Side-chain edits in a minibinder against a Prosthecobacter XRE-family transcriptional regulator

The binder covered a largely helical surface of its target, a Prosthecobacter transcriptional regulator with an XRE-family helix-turn-helix domain. This surface combined a hydrophobic patch with polar and charged side chains. All structures and binding effects described here were computed rather than measured.

Target sequence: MTAEQIRTYRESKGLTQSQFASMLRVSPTAVTQWEKGQTPSGPASLLLEHLIENAPLFSCQGDTEGDLPLTLHEWETLERLRQALGFPSVREYVLHLIRRGMKMEGC

Starting binder, 83 residues: SPSSDEVEAFSALLRILRSSAPDEREYRKYAREVAGDKEKFGRKVERYTGSKRIGRALLRAFENMSPDEVVNLLLAYWDLPNA

In silico complex, binder last:
């Protein structure tokens, strides 16, 4: 993951660096250094990789739900398809489908 | 930094816990259960994903964490704005 991805995720949730650090239970210095390009390490890096790989396509402040409104069956279907086709996450697979759809429309 | 299998295993665990816990109280209870019996949840991840490799990757993801660190990590996920 990149510094830009970390900053984009944090800003999408409306969090300051200090608030983000508090929620991740790391020092504010750790978050500052990540956003300057230092690679995250320790337990927080596992959660951070998950958050970035599974970030919702749309993020709105104050909404109760940031994920696509899919049924559990639809999520399970996407999980199996992305695994069969070799995508690293459902998010990457959905982005692939969207981009493919836009290309087919002449975009 | 964690491997892609470890991240996939962790993501699967979070989906299992989120679907099993109706509220914060139950989620905290499950977080403590994960820390106390990683192998049980490795088997749940295996069953959920259909992959022994991913189930075993959960154990590796937590290998260098104390039980308290595992709990704190899972609680941090719950505390983030509904991501």
């Amino acid at each position: 993951m990149t510094a830009e991805q970390i900053r984009t995720y944090r800003e999408s949730k409306g969090l300051t660096q200090s608030q983000f650090a508090s929620m991740l239970r790391v020092s504010p210095t750790a978050v500052t250094q990540w956003e300057k390009g230092q690679t995250p390490s320790g337990p927080a890096s596992l959660l951070l990789e998950h958050l970035i790989e599974n970030a919702p396509l749309f993020s709105c402040q104050g909404d109760t739900e940031g994920d696509l409104p899919l049924t559990l069956h639809e999520w399970e279907t996407l999980e199996r398809l992305r695994q069969a086709l070799g995508f690293p996450s459902v998010r990457e697979y959905v982005l692939h489908l969207i981009r493919r759809g836009m290309k087919m429309e002449g975009c | 930094s964690p491997s892609s299998d470890e991240v996939e295993a962790f993501s699967a665990l979070l989906r299992i816990l989120r679907s099993s816990a109706p509220d914060e109280r139950e989620y905290r209870k499950y977080a403590r259960e994960v820390a106390g019996d990683k192998e049980k949840f490795g088997r749940k991840v295996e069953r959920y994903t259909g992959s022994k490799r991913i189930g075993r990757a959960l154990l590796r993801a937590f290998e260098n964490m104390s039980p308290d660190e595992v709990v704190n990590l899972l609680l941090a996920y719950w505390d983030l704005p509904n991501a």

At the outset, helix 5 of the binder lay across the target's Met23, Leu24, Pro43, Leu46, Leu47 and Leu51, while helix 1 ran past the target's His50 and Asn54 and reached Trp75 and Arg82. Each variant was made from, and compared with, the best design so far, termed the incumbent.

1. Changing valine 7 to alanine and glutamate 69 to phenylalanine produced much looser predicted binding than the starting design. Val7, in helix 1, had rested against the target's Glu49, and Glu69, in helix 5, against the target's Pro43. The variant could not be placed reliably on the target, leaving both its contacts and the responsible edit unknown.

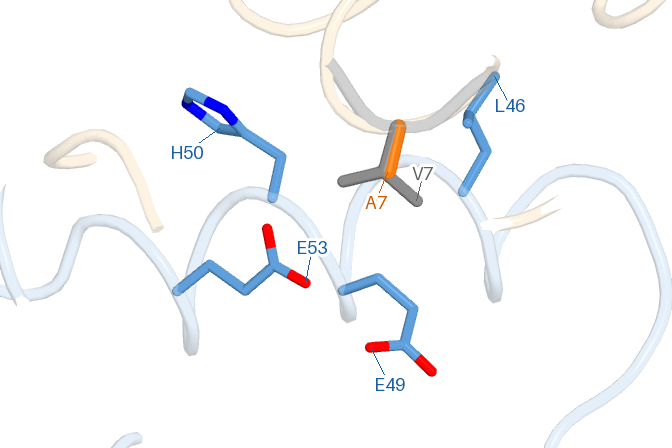
Valine 7 to alanine, laid onto the earlier pose near target Leu46, Glu49, His50 and Glu53, with the old side chain gray, the new one orange and target residues blue. In every panel, a dashed line is a polar contact in that particular model; the text counts only contacts that most of the models share.

2. In silico, methionine 65 to phenylalanine with leucine 80 to isoleucine should raise affinity. In the loop before helix 5, Phe65 kept methionine's contact with the target's Pro43 and added Gly42, whose exposed backbone may suit a flat ring. In helix 5, the branched Ile80 retained the target's Met23 and Leu51 but exchanged Phe20 for Leu47. Either edit could have supplied the gain, and both were carried forward in the new incumbent.

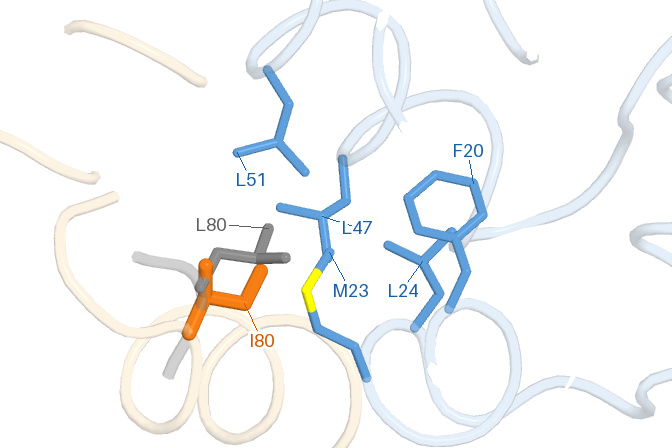
Leucine 80 to isoleucine, with target Phe20, Met23, Leu24, Leu47 and Leu51.

3. Glutamate 69 to tyrosine with alanine 76 to glutamate gave a far worse predicted binder. The original helix 5 residues had met the target's Pro43 and Arg25, respectively. Glutamate might have paired with that arginine, but no dependable model of the complex emerged. As in variant 1, an aromatic ring at position 69 accompanied the loss, possibly through crowding.

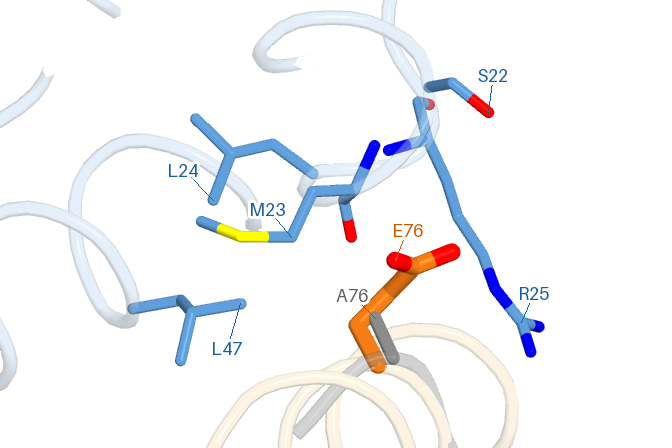
Alanine 76 to glutamate, laid onto the earlier pose near target Ser22, Met23, Leu24, Arg25 and Leu47.

4. By the model's reckoning, the variant carrying proline 2 to tyrosine and tyrosine 77 to histidine was a much weaker binder than the incumbent. Pro2, in the N-terminal loop, had lain against the target's Ser45, Leu46 and Glu49, and Tyr77, in helix 5, against Leu47 and His50. The new binding arrangement was uncertain, although a smaller, more polar histidine would plausibly cover a leucine less well.

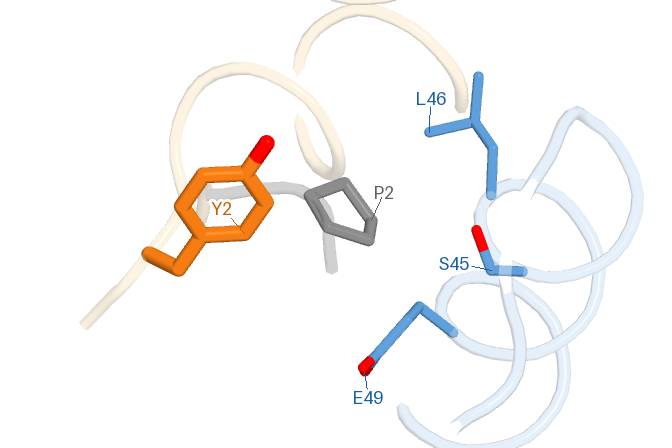
Proline 2 to tyrosine, laid onto the earlier pose near target Ser45, Leu46 and Glu49.

5. The next variant combined asparagine 72 to aspartate with alanine 76 to glutamine, and was predicted to be strongly destabilizing for binding. Asn72 had hydrogen-bonded to the target's Arg25, which Asp72 only grazed despite its complementary charge. Gln76 touched the target's Leu24, Arg25 and Leu47 and hydrogen-bonded to the Leu24 backbone, but the binder's Phe65 lost Gly42 and its Glu69 lost Pro43. Taken with variant 3, this suggested that a long side chain at position 76 may unseat helix 5.

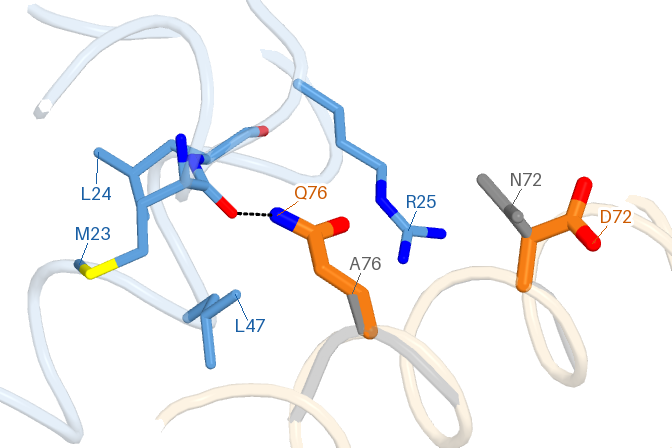
Alanine 76 to glutamine and asparagine 72 to aspartate, with the old binder laid onto the new pose beside target Met23, Leu24, Arg25 and Leu47.

6. Proline 2 to tyrosine with asparagine 82 to leucine produced far looser predicted binding than the incumbent, with no trustworthy placement on the target. Asn82, at the end of helix 5, had merely brushed the target's Lys13. Suspicion therefore fell on the edit shared with variant 4, since a compact, rigid proline may fit beside the target's Ser45 and Leu46 where tyrosine cannot.

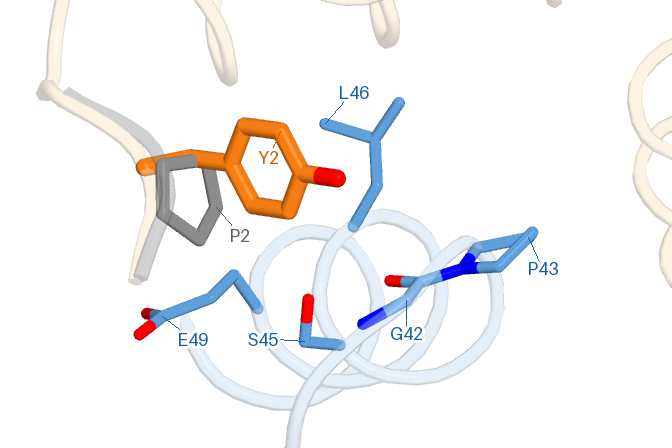
Proline 2 to tyrosine, laid onto the earlier pose near target Gly42, Pro43, Ser45, Leu46 and Glu49.

7. According to the calculations, phenylalanine 10 to leucine with proline 81 to methionine should raise affinity greatly. In helix 1, Leu10 kept the target's Leu46 and His50 but gave up Leu47, while the binder's Val7 gained His50 and its Glu8 regained a salt bridge to Arg82. Met81 lightly touched the target's Tyr9, Lys13 and Leu51, where proline had made no lasting contact. A smaller residue may have let helix 1 settle, or removing proline may have relaxed the end of helix 5. Both edits were carried forward in the new incumbent.

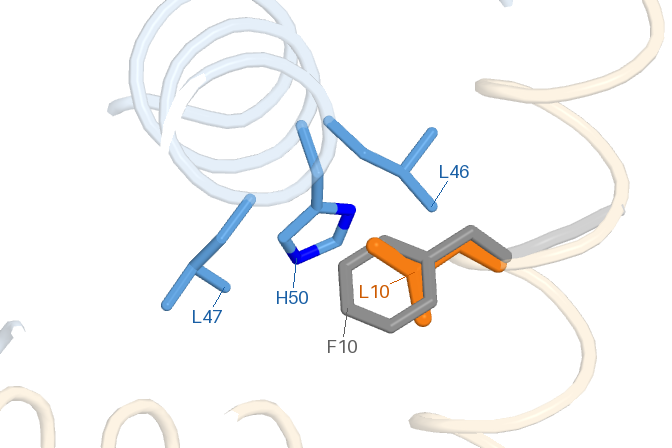
Phenylalanine 10 to leucine, with the old binder laid onto the new pose beside target Leu46, Leu47 and His50.

8. Phenylalanine 65 to methionine with aspartate 79 to asparagine made a worse predicted binder. Restoring methionine preserved contact with the target's Pro43 but forfeited Gly42. In helix 5, neutral Asn79 hydrogen-bonded to the backbone of the target's Met23 but lacked aspartate's salt bridge to Arg25. The result was consistent with a preference for the ring, the charge, or both.

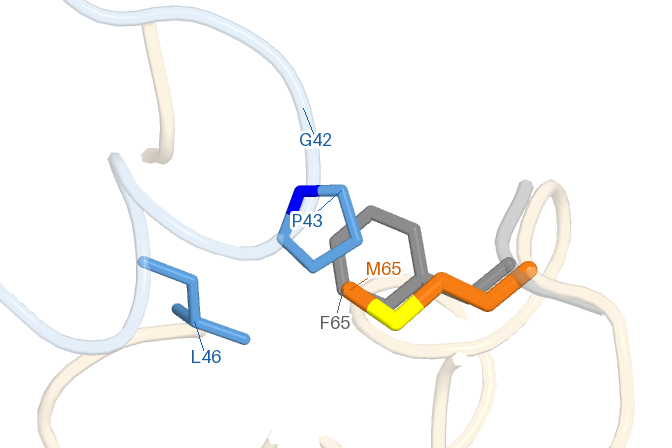
Phenylalanine 65 to methionine, with target Gly42, Pro43 and Leu46.

9. In the model, arginine 15 to aspartate with serine 19 to alanine gave about as good a binder as the incumbent, which was retained. These helix 1 positions lost their respective contacts with the target's Trp75 and Leu72, and the binder's Glu8 lost its salt bridge to Arg82. This edge of the interface apparently contributed little.

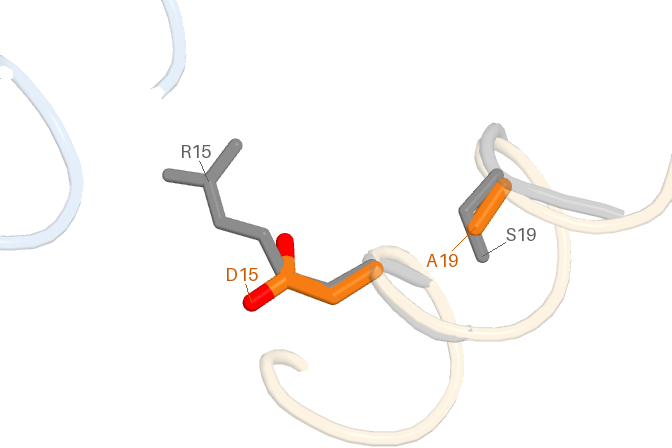
Arginine 15 to aspartate and serine 19 to alanine, with the old binder laid onto the new pose and no target residue near enough to draw.

10. Arginine 18 to histidine with tyrosine 48 to arginine was predicted to be neutral for binding, and the incumbent stood. Arg18, in helix 1, had formed a salt bridge with the target's Asp67, and Tyr48, in helix 3, had covered the target's Leu72, Trp75 and Glu76. Neither replacement engaged the target consistently, so these favorable-looking contacts seemed dispensable.

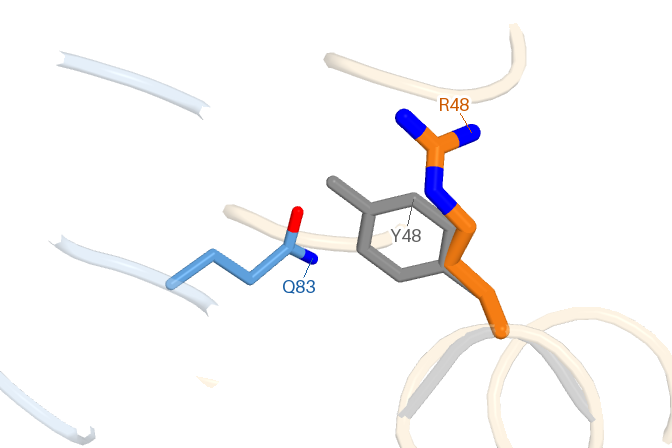
Tyrosine 48 to arginine, with the old binder laid onto the new pose and target Gln83 drawn.

11. Arginine 15 to isoleucine with glutamate 69 to valine produced looser predicted binding than the incumbent. Ile15 lost the target's Trp75 and only skimmed Leu72. Val69 still met the target's Pro43, but the binder's nearby Leu73 lost Leu46 and Leu47. Because variant 9 had tolerated the loss of Arg15, position 69 was the likelier cause, perhaps because β-branched valine suits a helix poorly.

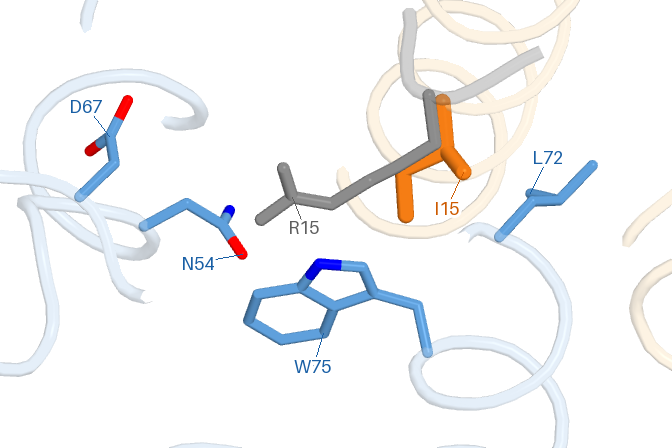
Arginine 15 to isoleucine, with target Asn54, Asp67, Leu72 and Trp75.

12. In silico, glutamate 6 to arginine with glutamate 69 to alanine should lower affinity. Position 6, in helix 1, remained at the margin of the target's Leu46. Ala69 scarcely reached the target's Pro43, and the binder's Pro2 lost Ser45 and Leu46. With aromatic, branched and small replacements all appearing in poorer variants, glutamate's long, unbranched shape seemed to suit position 69, although no edit there was made alone.

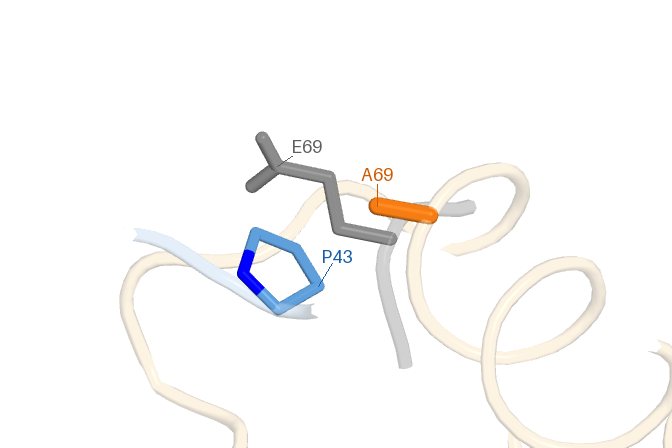
Glutamate 69 to alanine, with target Pro43.

13. Tyrosine 48 to leucine with isoleucine 80 to alanine yielded a far worse predicted binder. Leu48 kept the target's Leu72 and Glu76 but not Trp75. Ala80 retained the target's Met23 and Leu51 and a backbone hydrogen bond to Lys13, but lost Tyr9 and Leu24. Since Tyr48 had appeared expendable in variant 10, the probable cause was an underfilled hydrophobic pocket around position 80.

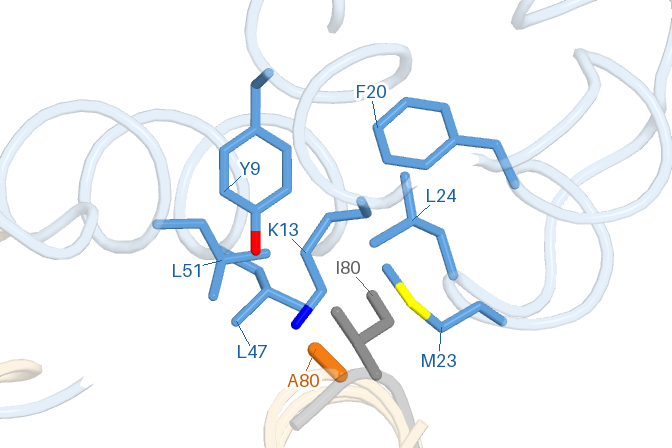
Isoleucine 80 to alanine, with target Tyr9, Lys13, Phe20, Met23, Leu24, Leu47 and Leu51.

14. By the model's reckoning, leucine 73 to methionine with alanine 83 to leucine bound about as well as the incumbent, and was not adopted. Met73, of similar size and hydrophobicity to leucine, met the same target residues, Pro43, Leu46 and Leu47. The C-terminal Leu83 added the target's Lys13 and Leu15 to an existing Met23 contact, but Ile80 lost its backbone hydrogen bond to Lys13, possibly offsetting any gain.

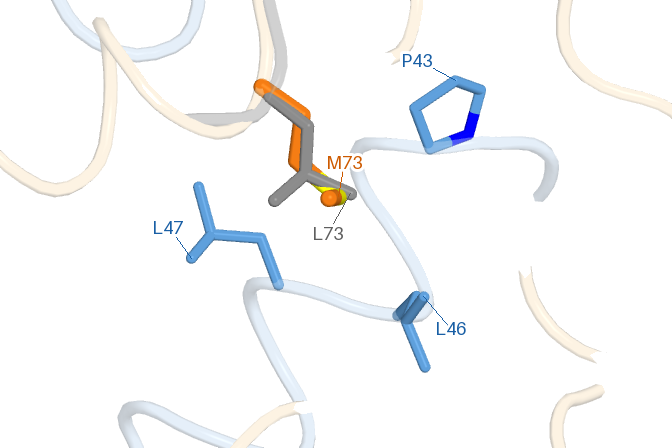
Leucine 73 to methionine, with target Pro43, Leu46 and Leu47.

15. For arginine 15 to histidine with leucine 73 to methionine, the computed verdict was neutral, leaving the incumbent in place. Met73 again reproduced leucine's contacts, whereas His15 disengaged from the target's Trp75. The binder's Ser11 also lost its hydrogen bond to the target's Asn54, which suggested that this bond was not essential.

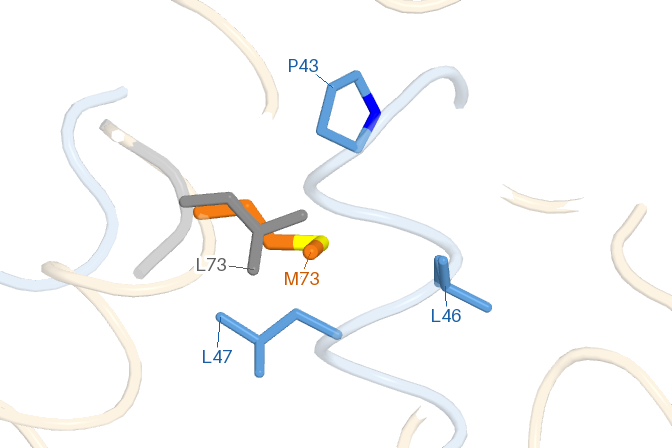
Leucine 73 to methionine beside target Pro43, Leu46 and Leu47.

16. Serine 1 to glycine with tyrosine 48 to histidine produced predicted binding equivalent to that of the incumbent, which was kept. Neither N-terminal residue held the target. His48 lost the target's Trp75 but still met Leu72 and hydrogen-bonded to Glu76, further evidence that position 48 accepted varied chemistry.

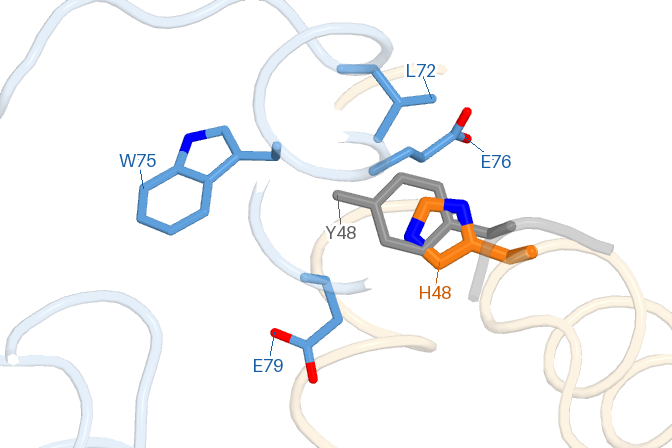
Tyrosine 48 to histidine, with target Leu72, Trp75, Glu76 and Glu79.

17. According to the calculations, glutamate 8 to arginine with phenylalanine 65 to tryptophan should lower affinity. Glu8 had paired with the target's Arg82 and hydrogen-bonded to Gln83 while lying near the similarly charged Glu79. Arg8 paired with Glu79 but approached Arg82, trading one repulsion for another. Trp65 reached the target's Leu46 as well as Gly42 and Pro43, but the binder's Phe62 lost Leu46 and its Glu69 lost Pro43. The larger ring may have displaced its neighbors.

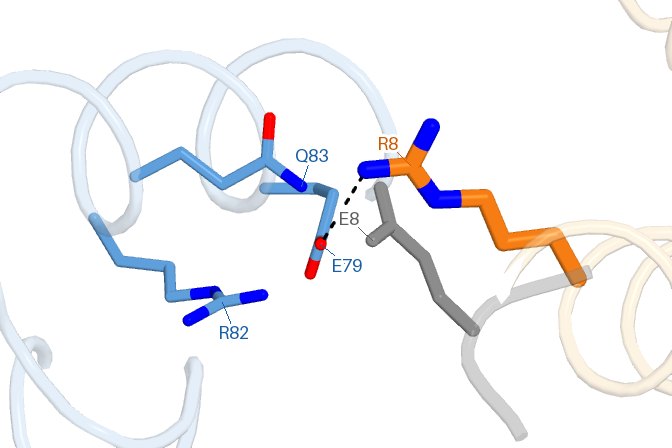
Glutamate 8 to arginine, with target Glu79, Arg82 and Gln83.

18. Glutamate 8 to lysine with leucine 73 to methionine brought no appreciable change in predicted binding or any change of incumbent. Lys8 made no persistent contact with the target, and Met73 once more covered the target's Pro43, Leu46 and Leu47. That a charge reversal was tolerated here pointed toward tryptophan as the likelier liability in variant 17.

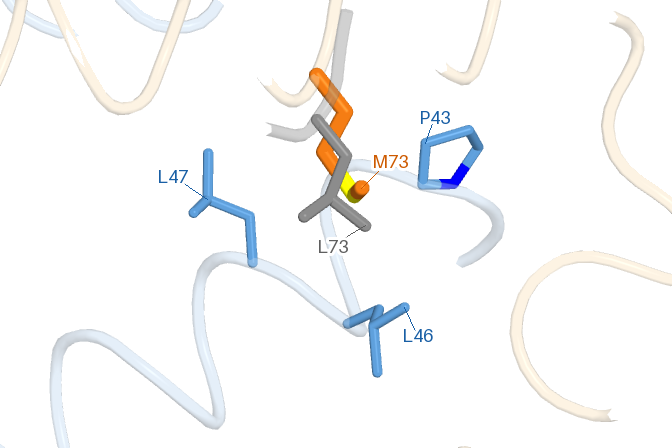
Leucine 73 to methionine, shown against target Pro43, Leu46 and Leu47.

19. In the model, leucine 10 to tyrosine with phenylalanine 62 to arginine gave a much weaker binder than the incumbent. Tyr10 kept the target's Leu46 but lost His50, as did the binder's Val7. In helix 4, Arg62 abandoned phenylalanine's contact with the target's Leu46. Renewed bulk at position 10, a charge beside the hydrophobic patch, or both could have been responsible.

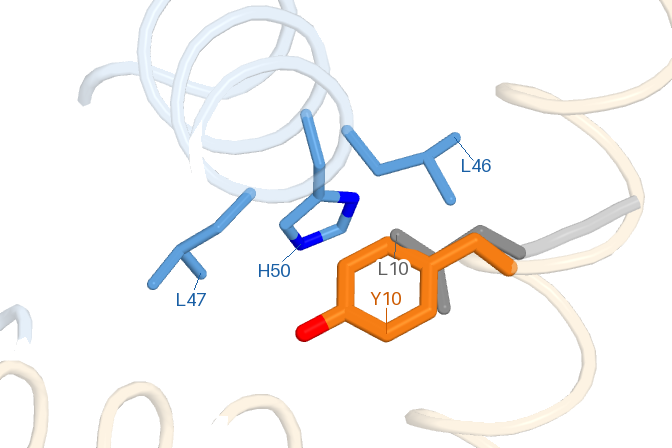
Leucine 10 to tyrosine, with target Leu46, Leu47 and His50.

The best design overall was variant 7, which was predicted to bind far better than the start and had a confidently modelled interface. It carried phenylalanine 10 to leucine, methionine 65 to phenylalanine, leucine 80 to isoleucine and proline 81 to methionine.

Final binder: SPSSDEVEALSALLRILRSSAPDEREYRKYAREVAGDKEKFGRKVERYTGSKRIGRALLRAFENFSPDEVVNLLLAYWDIMNA

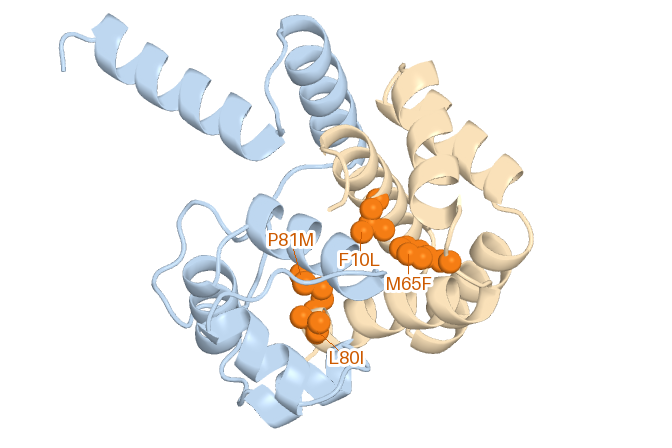
The whole final complex, with the target pale blue, the binder pale orange and side chains differing from the start as orange spheres.

Although edits were always paired and individual effects had to be inferred, the predictions favored close, uncrowded coverage of two adjoining hydrophobic sites. Around the target's Gly42, Pro43, Leu46, Leu47 and His50, they favored binder residues of particular sizes: proline at 2, leucine at 10, phenylalanine at 62 and 65, glutamate at 69, leucine or methionine at 73 and tyrosine at 77. Around the target's Met23, Leu24 and Leu51, they favored a substantial aliphatic residue such as isoleucine at 80, with methionine at 81, a small alanine at 76, and aspartate at 79 to pair with the target's Arg25. Binder positions 8, 15, 18, 19 and 48 tolerated lost contacts. The changes to avoid, on this computed evidence, were aromatic bulk at 2, 10 or 69, valine or alanine at 69, tryptophan at 65, long polar residues at 76, a positive charge at 62 and truncation at 80.